Designing a minibinder against Mini-ribonuclease 3

The target was Mini-ribonuclease 3 from Eubacteriales, with this sequence: MSNEILSAQEIQKMSALALAHIGDAVFELLVRTELCRNGLSVNGNLHKQTVAKVCAPAQAAFLERIFPHLNEQEEAVYRRGRNAHVHAIPQNATRAQYGKATGLEALFGMLYLSGQKERIAQLYAMGREEETNAV

The starting binder had this sequence: SEEERARVIAEEKRALRRKFRRVARAIIRELKGGGGDDAEEIERMAELIRRVKRRMIREFVRDVRADRRRRQ

Structure prediction before any mutation:
Amino acid sequence: MSNEILSAQEIQKMSALALAHIGDAVFELLVRTELCRNGLSVNGNLHKQTVAKVCAPAQAAFLERIFPHLNEQEEAVYRRGRNAHVHAIPQNATRAQYGKATGLEALFGMLYLSGQKERIAQLYAMGREEETNAV
Amino acid sequence: SEEERARVIAEEKRALRRKFRRVARAIIRELKGGGGDDAEEIERMAELIRRVKRRMIREFVRDVRADRRRRQ
């Protein structure tokens, strides 16, 4: 479909932080798409709900829920992002949470750049479904 | 209503564009700071980021609008 699909070699040459920056946008896209599809109010509550789902603690919890389902290549990219990191930690996140969030973002960045949209949807649904059931 | 959905979609597209500006700046800064001062590589990455942004915004609009049909 797109000429922007990168090979595994091209992705391996990208830094883990570059992958994580792309994944930051990918994950925000997924969250905003979900919230818009659910018939949301126009009062600006969508931004607050987005922040709650993309903050480092929420992403770390999301990663923990999907981790058993990752294949070997996905886990390797996650570990690159988790390990790449961490000079400034947000006040509301532990070092471990921030590492997991960055790893999750690197994983989704890799999946998007390699054109694996169905895999992204599958993993997102897994993390979302358990979040819905937790309450 | 359809007007409210169009307004929300427009607002969310603007938010996604702002996010991509921040993403692009962060990636380019890392390329320059990491000893990657090859102007061709920086320009190649900037073009990739722009294309990815345009695709994500198209996908957002498509996916939000397609939901109407699946609810039937």
């Amino acid at each position: 479909m797109s000429n922007e699909i990168l090979s595994a070699q091209e992705i391996q040459k990208m830094s883990a932080l570059a992958l994580a920056h792309i994944g930051d946008a990918v994950f925000e896209l997924l969250v905003r798409t979900e919230l818009c599809r659910n018939g949301l109010s126009v009062n600006g509550n969508l931004h607050k709900q987005t922040v709650a789902k993309v903050c480092a603690p929420a992403q770390a919890a999301f990663l923990e829920r999907i981790f058993p389902h990752l294949n070997e290549q996905e886990e390797a990219v996650y570990r690159r992002g988790r390990n790449a990191h961490v000079h400034a930690i947000p006040q509301n996140a532990t070092r471990a949470q921030y590492g997991k969030a960055t790893g999750l973002e690197a994983l989704f960045g890799m999946l998007y750049l390699s054109g694996q949209k169905e895999r992204i949807a599958q993993l997102y649904a897994m993390g979302r479904e358990e979040e819905t059931n937790a309450v | 209503s359809e007007e409210e959905r169009a307004r929300v979609i427009a607002e969310e597209k603007r938010a996604l564009r702002r996010k991509f500006r921040r993403v692009a700046r962060a990636i380019i800064r890392e390329l320059k700071g990491g000893g990657g001062d090859d102007a061709e590589e920086i320009e190649r990455m900037a073009e990739l980021i722009r294309r990815v942004k345009r695709r994500m915004i198209r996908e957002f609009v498509r996916d939000v609008r397609a939901d109407r049909r699946r609810r039937q």

Every structure and binding outcome I describe was computed rather than measured.

1. Relative to the starting design, our first parent sequence, A15S/M45W was predicted to disfavor complex formation. On the binder's first helix, Ser15 only grazed target Arg32, as alanine had. On the second, Trp45 rested against target Met14, as methionine had. These contacts did not explain the decline, and neither swap was kept.

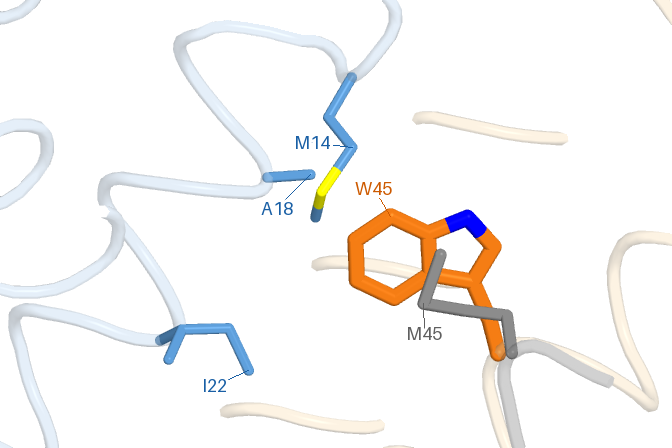
The M45W swap is shown near target Met14, Ala18 and Ile22, with the old side chain gray, the new one orange and target residues blue. Only one of the repeated predictions is pictured each time, with dashes for its possible hydrogen bonds; the discussion ignores those that don't recur across predictions.

2. I'd call A15K/R71K neutral for predicted binding. Binder Lys15 reached target Arg32 more fully than alanine had, but brought two positive charges together, and binder Glu12 stopped packing against that arginine. Near the binder's end, Lys71 lost the hydrogen bond that arginine had made to the backbone of target Arg37. The parent sequence stayed.

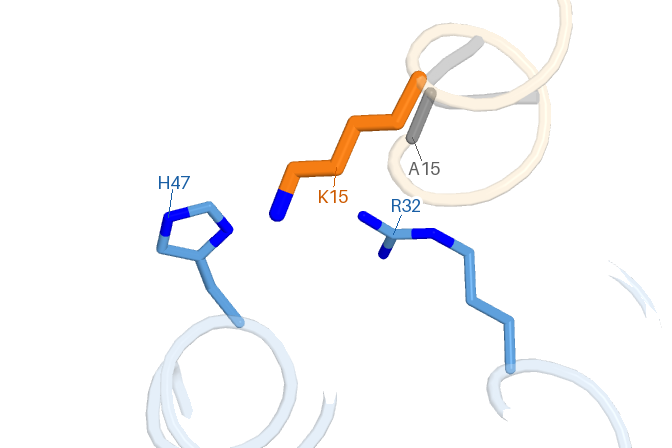
The A15K swap is shown with target Arg32 and His47.

3. Grafting R51P/F60Q onto the parent sequence greatly loosened its predicted grip. On the binder's second helix, Arg51 had touched target Glu4, and Phe60 had covered target Leu29, Arg32, Thr33 and Cys36. The variant could not be placed reliably and was dropped. Proline may have disrupted the helix while glutamine removed a hydrophobic surface, but I could not separate those effects.

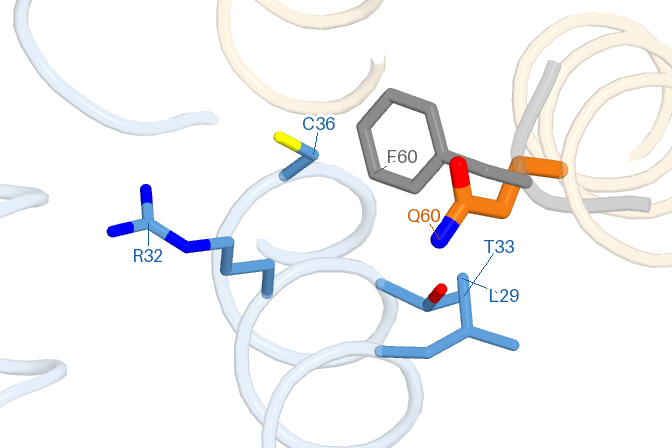
The F60Q swap is overlaid on the earlier design's pose, with target Leu29, Arg32, Thr33 and Cys36.

4. Compared with the parent sequence, E30V/D63Y seemed to disfavor the modelled complex, and was set aside. Binder Val30 kept glutamate's contact with target Leu17. Binder Tyr63 leaned on target Thr33, where aspartate had only brushed Thr33 and Arg37. Binder Glu12 lost its packing against target Arg32, but that had happened without cost in variant 2, so the cause was unclear.

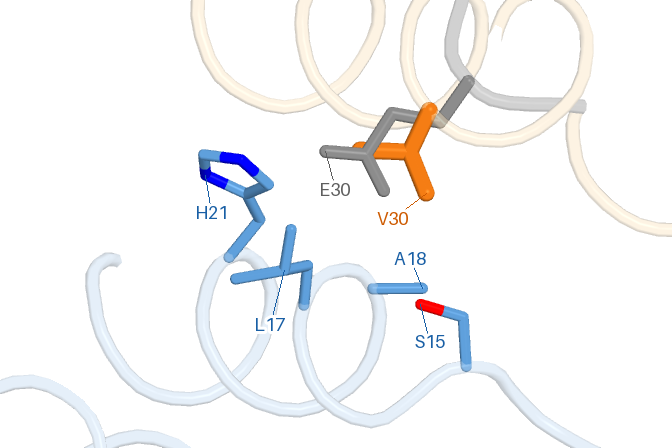
The E30V swap is shown with target Ser15, Leu17, Ala18 and His21.

5. F60L came out neutral for predicted binding and was not kept. Binder Leu60 merely skimmed target Leu29, giving up the ring's broad contact. Meanwhile, binder Arg55 traded its salt bridge with target Glu4 for a hydrogen bond to the backbone of target Tyr112, against which binder Glu59 now packed. Those adjustments may have compensated for the missing ring.

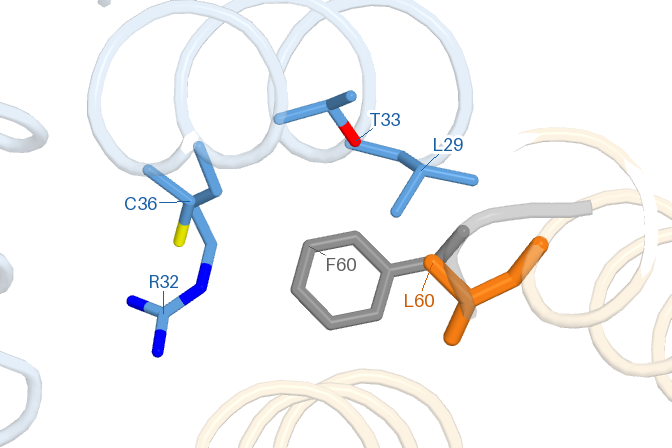
The F60L swap is shown with target Leu29, Arg32, Thr33 and Cys36.

6. Putting V23I into the parent sequence loosened its predicted grip, so valine stayed. Both side chains met target His21 from the first helix, but three packing contacts disappeared: binder Lys19 with target Asp24, binder Ile27 with target Ile22, and binder Phe60 with target Arg32. Perhaps extra bulk on a stiff, beta-branched side chain nudged the binder out of position.

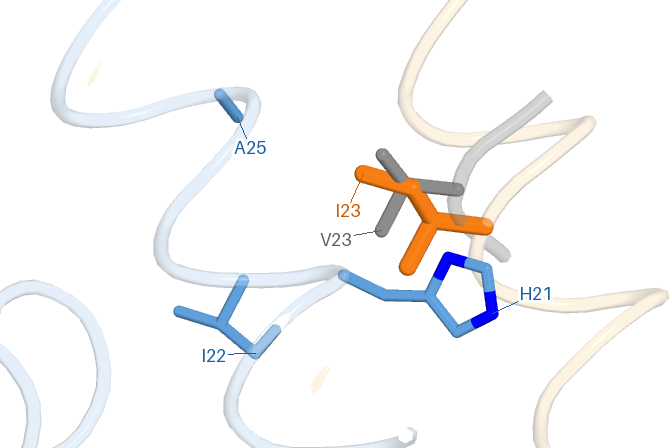
The V23I swap is shown with target His21, Ile22 and Ala25.

7. Relative to the parent sequence, M56W/R70Y was predicted to strongly disfavor complex formation. Binder Met56 had nestled among target Ala25, Val26, Leu29 and Tyr112, whereas binder Arg70 had no lasting partner. No trustworthy arrangement emerged, and the variant was dropped. I suspected that rigid tryptophan could not fit where flexible methionine had, though neither swap was tried alone.

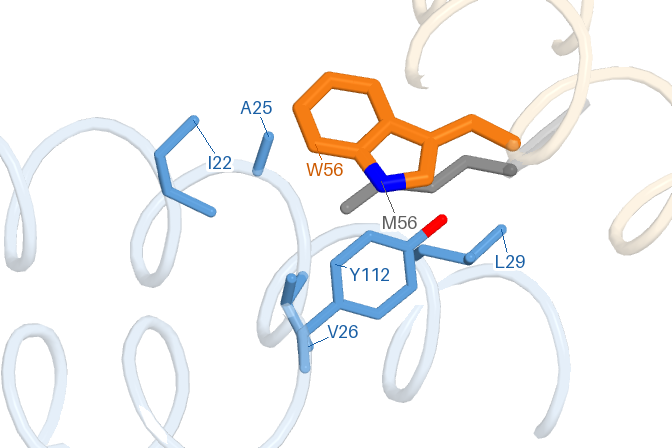
The M56W swap is shown with target Ile22, Ala25, Val26, Leu29 and Tyr112.

8. I'd call V52L a winner for predicted binding. On the binder's second helix, Val52 had reached only target Tyr112, while Leu52 also reached Ile22 and Leu113. The longer side chain probably filled this hydrophobic patch better, and leucine generally suits helices too. Although binder Glu12 lost its packing against target Arg32, this variant became the parent sequence.

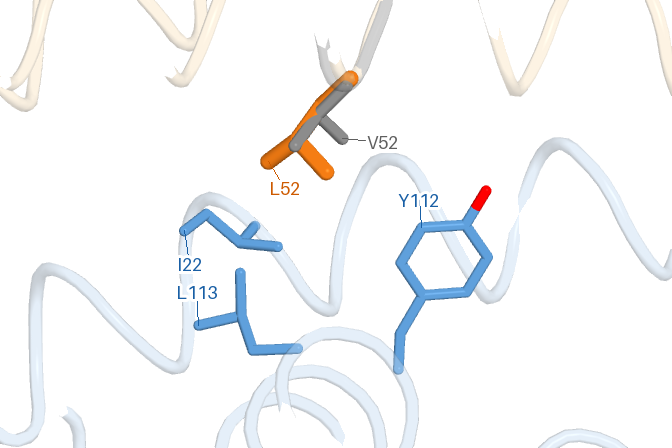
The V52L swap is shown with target Ile22, Tyr112 and Leu113.

9. Grafting E12Q/D67A onto that parent sequence improved its predicted grip. Binder Gln12 replaced a salt bridge to target Arg32 with a hydrogen bond and stayed against target Leu46. Binder Ala67 packed against target Arg37, whereas Asp67 had no stable contact in this parent. Shedding two charges may have made these surfaces easier to bury, and alanine favors helices, but neither swap could be credited alone. Both were carried forward with V52L.

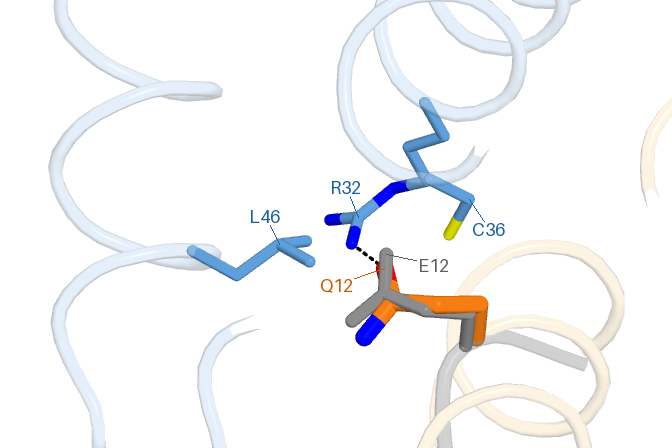
The E12Q swap is shown with target Arg32, Cys36 and Leu46.

10. Against the updated parent sequence, V23M seemed to leave modelled complex formation unaffected, and was not adopted. Binder Met23 kept target His21 and added Ile22 and Ala25. Binder Gln12 gained target Cys36, while binder Met56 lost target Val26. Since methionine was tolerated where isoleucine was not, shape and flexibility probably mattered more than size.

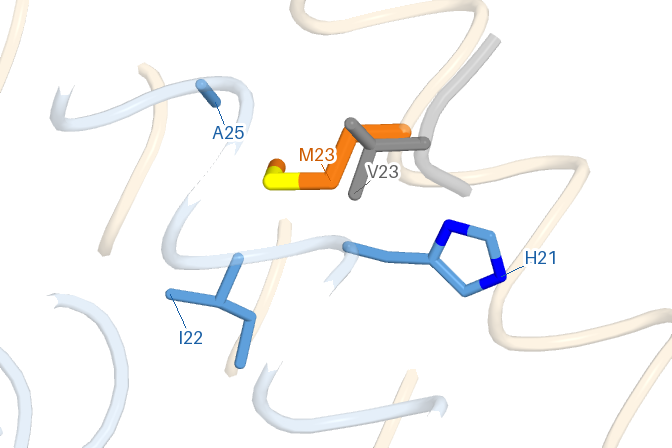
The V23M swap is shown with target His21, Ile22 and Ala25.

11. I'd describe V8L/L48F as neutral for predicted binding. Binder position 8 shifted its contact from target Ser41 to Cys36. Binder Phe48 retained target Leu6 and added Leu113. Binder Arg55 gained a hydrogen bond to target Tyr112, but both it and binder Leu52 lost target Ile5. Gains and losses may have cancelled, and the parent sequence stayed.

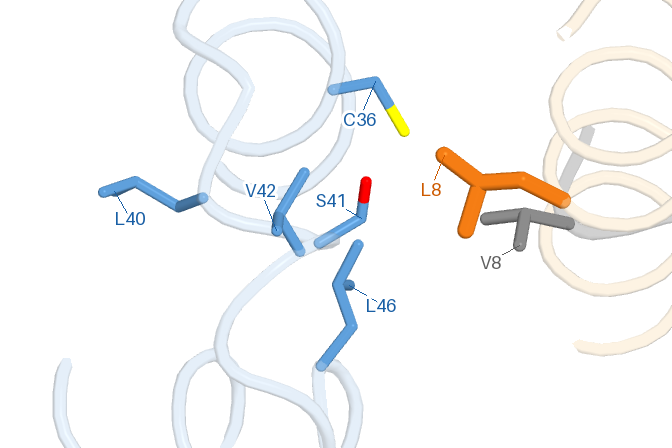
The V8L swap is shown with target Cys36, Leu40, Ser41, Val42 and Leu46.

12. Adding E47Q/D63S to the parent sequence left its predicted grip about the same. Binder position 47 had no persistent partner before or after. Binder Ser63 formed hydrogen bonds with target Arg37, which aspartate had only brushed. Such bonds compete with water, which may explain why they brought no clear benefit. Neither swap was kept.

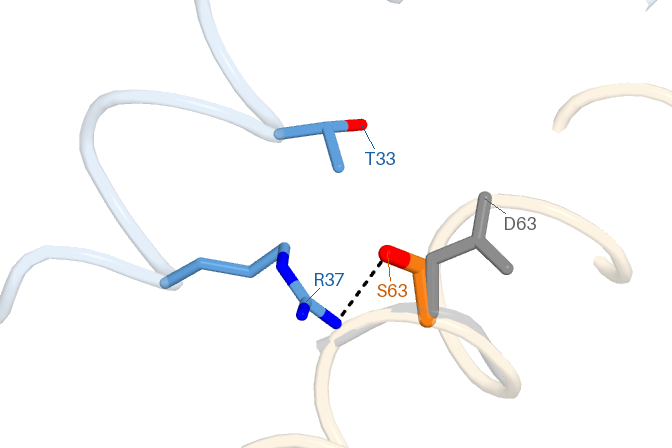
The D63S swap is shown with target Thr33 and Arg37.

13. Relative to the parent sequence, V23I/I27H was predicted to sharply disfavor complex formation, and was discarded. Binder Ile23 touched target Ala25 as well as His21. Binder His27, however, met target Ala18 instead of His21 and Ile22, and binder Leu16 and Lys19 stopped packing against target Glu28. A polar ring probably suited this patch poorly, although V23I alone had already hurt an earlier parent.

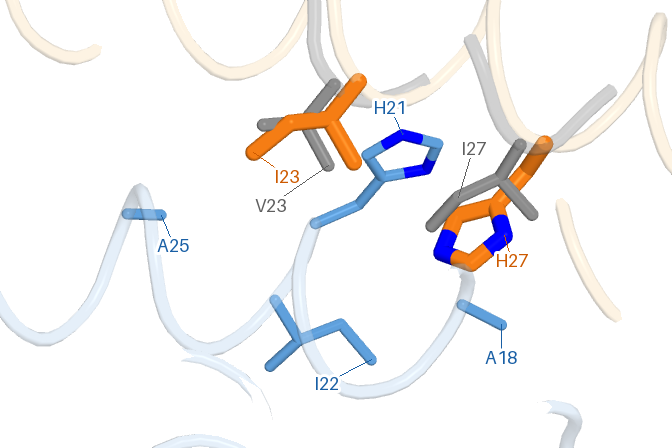
The V23I/I27H swaps are shown with target Ala18, His21, Ile22 and Ala25.

14. I'd call V8L by itself neutral for predicted binding. Early in the binder's first helix, Leu8 kept valine's contact with target Ser41 and added Cys36 and Leu46. Extra packing at this end of the interface apparently offered little, so valine remained.

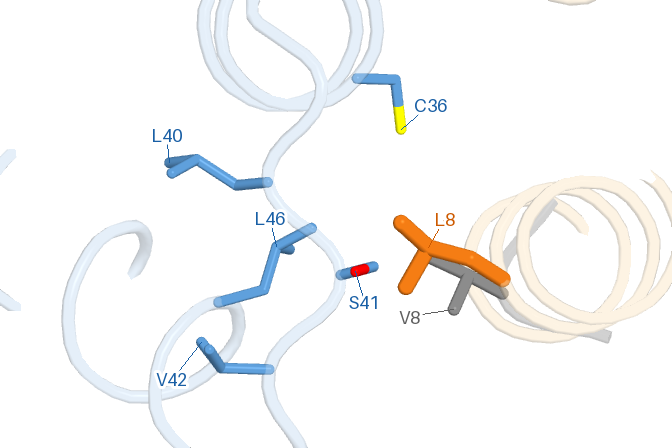
The V8L swap is shown beside target Cys36, Leu40, Ser41, Val42 and Leu46.

15. Grafting K19R/R55W onto the parent sequence greatly weakened its predicted grip. Binder Arg19 preserved the salt bridges to target Asp24 and Glu28 but lost Ala25. Binder Trp55 lay against target Tyr112 and Lys117, giving up arginine's contact with Ile5 and hydrogen bond to the Asn3 backbone. Binder Leu52 also lost target Ile5, and binder Glu59 lost its hydrogen bond and packing with target Tyr112. Tryptophan may have displaced its neighbours, but K19R could have contributed, and both were dropped.

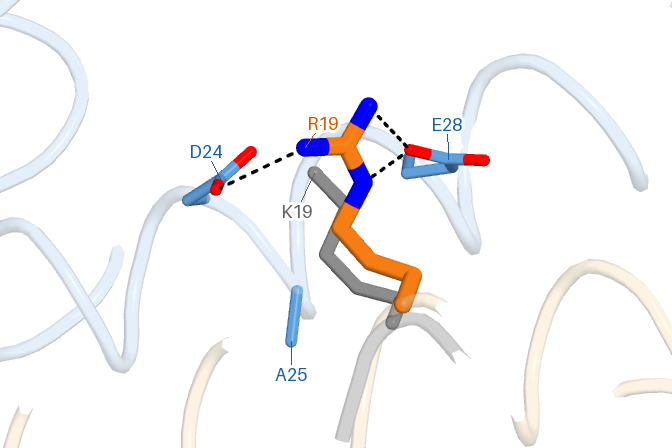
The K19R swap is shown with target Asp24, Ala25 and Glu28.

16. Compared with the parent sequence, E4A appeared to leave modelled complex formation unchanged. Near the binder's start, Glu4 had scarcely reached target Val42, and alanine made no lasting contact. There was probably little to lose, and the swap was not retained.

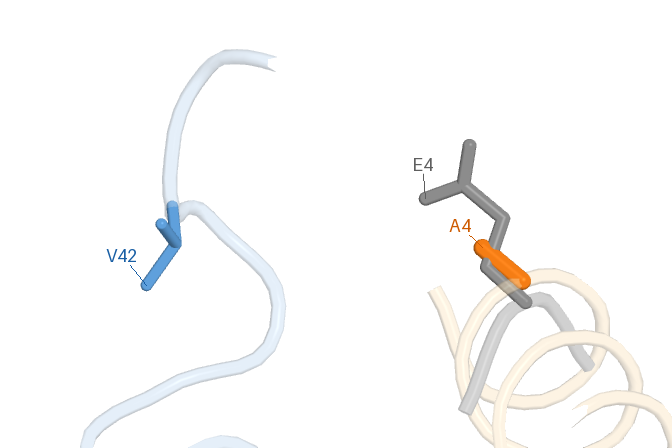
The E4A swap is shown with target Val42.

17. R55N looked neutral for predicted binding, so arginine stayed. Binder Asn55 only grazed target Tyr112, giving up arginine's packing there and on Ile5, along with its hydrogen bond to the Asn3 backbone. Those contacts therefore seemed dispensable, and their loss alone was unlikely to explain variant 15.

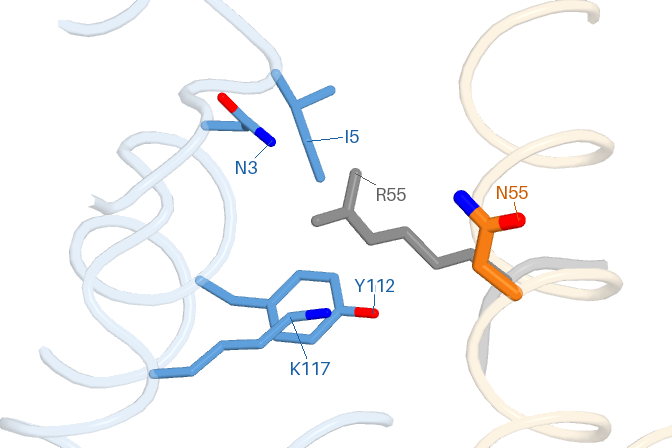
The R55N swap is shown with target Asn3, Ile5, Tyr112 and Lys117.

18. Introducing Q12H/L16W into the parent sequence loosened its predicted grip. Binder His12 kept the hydrogen bond to target Arg32 and the contact with Leu46, adding packing against Arg32 and Cys36. Binder Trp16 retained target Glu28 and Leu29 but exchanged Arg32 for Ala25, while binder Glu59 stopped packing against target Tyr112. Either ring may have altered how the helices sat, and neither was kept.

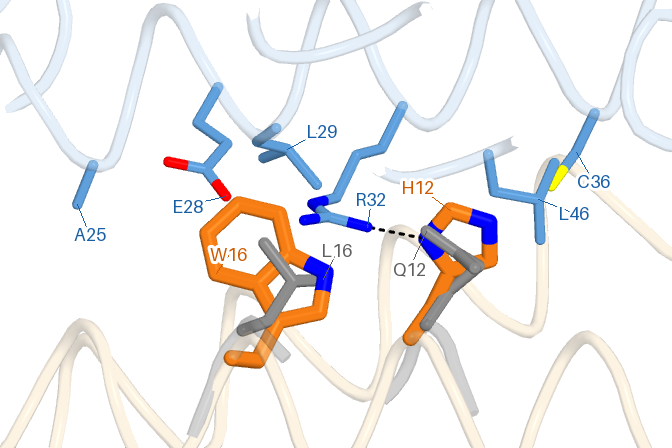
The Q12H/L16W swaps are shown with target Ala25, Glu28, Leu29, Arg32, Cys36 and Leu46.

19. Relative to the parent sequence, E59F/F60Y was predicted to strongly disfavor complex formation, and was dropped. Binder Glu59 had packed against and hydrogen-bonded to target Tyr112 and formed a salt bridge with Lys117, while Phe59 found no stable partner. Binder Tyr60 covered the same residues as phenylalanine. Elsewhere, binder Asp63 gained a salt bridge to target Arg37, and binder Val64 lost target Thr33. Losing glutamate seemed the likelier cause, though I could not exclude tyrosine's added hydroxyl.

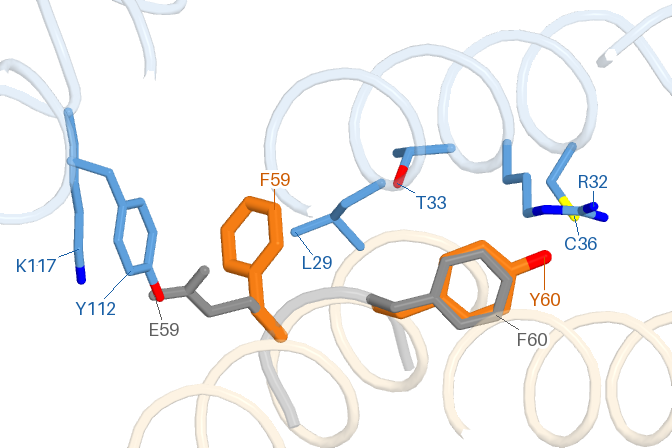
The E59F/F60Y swaps are shown with target Leu29, Arg32, Thr33, Cys36, Tyr112 and Lys117.

The best design overall carried E12Q/V52L/D67A. Its interface was modelled with confidence, and its predicted binding was far better than that of the starting design.

Its sequence was: SEEERARVIAEQKRALRRKFRRVARAIIRELKGGGGDDAEEIERMAELIRRLKRRMIREFVRDVRAARRRRQ

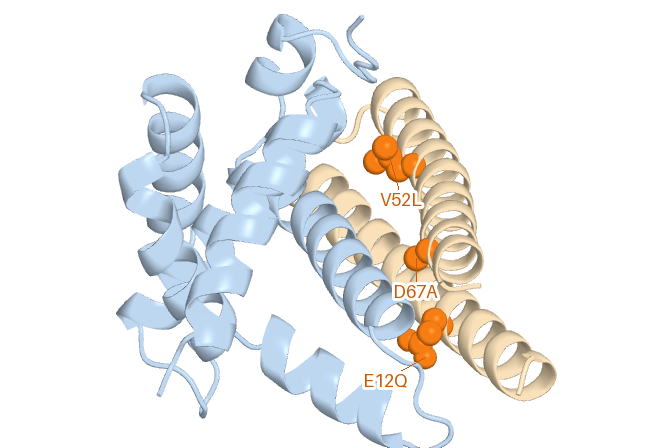
The final complex is shown with the target pale blue, the binder pale orange and the side chains that differ from the start as orange spheres.

So what did this target want from a binder? The predictions favored two helices presenting well-fitted hydrophobic side chains. The clearest single gain was binder Leu52, spanning target Ile22, Tyr112 and Leu113. The best design also kept binder Leu16, Ile27 and Met56 along the target helix from His21 to Arg32. Binder position 23 accepted valine or methionine, and position 60 accepted phenylalanine or leucine.

Around that core, the favored design paired binder Lys19 with target Asp24 and Glu28, and binder Glu59 with target Tyr112 and Lys117. Opposite target Arg32 and Arg37, uncharged binder Gln12 and Ala67 were together preferred to the acidic originals. Added contacts at binder positions 8, 48 and 63 brought no predicted gain.

The predictions argued against isoleucine at binder position 23. With less certainty, because the swaps came in pairs, they also argued against proline within the second helix, tryptophan at 16, 45, 55 or 56, histidine at 27, glutamine at 60 and phenylalanine at 59.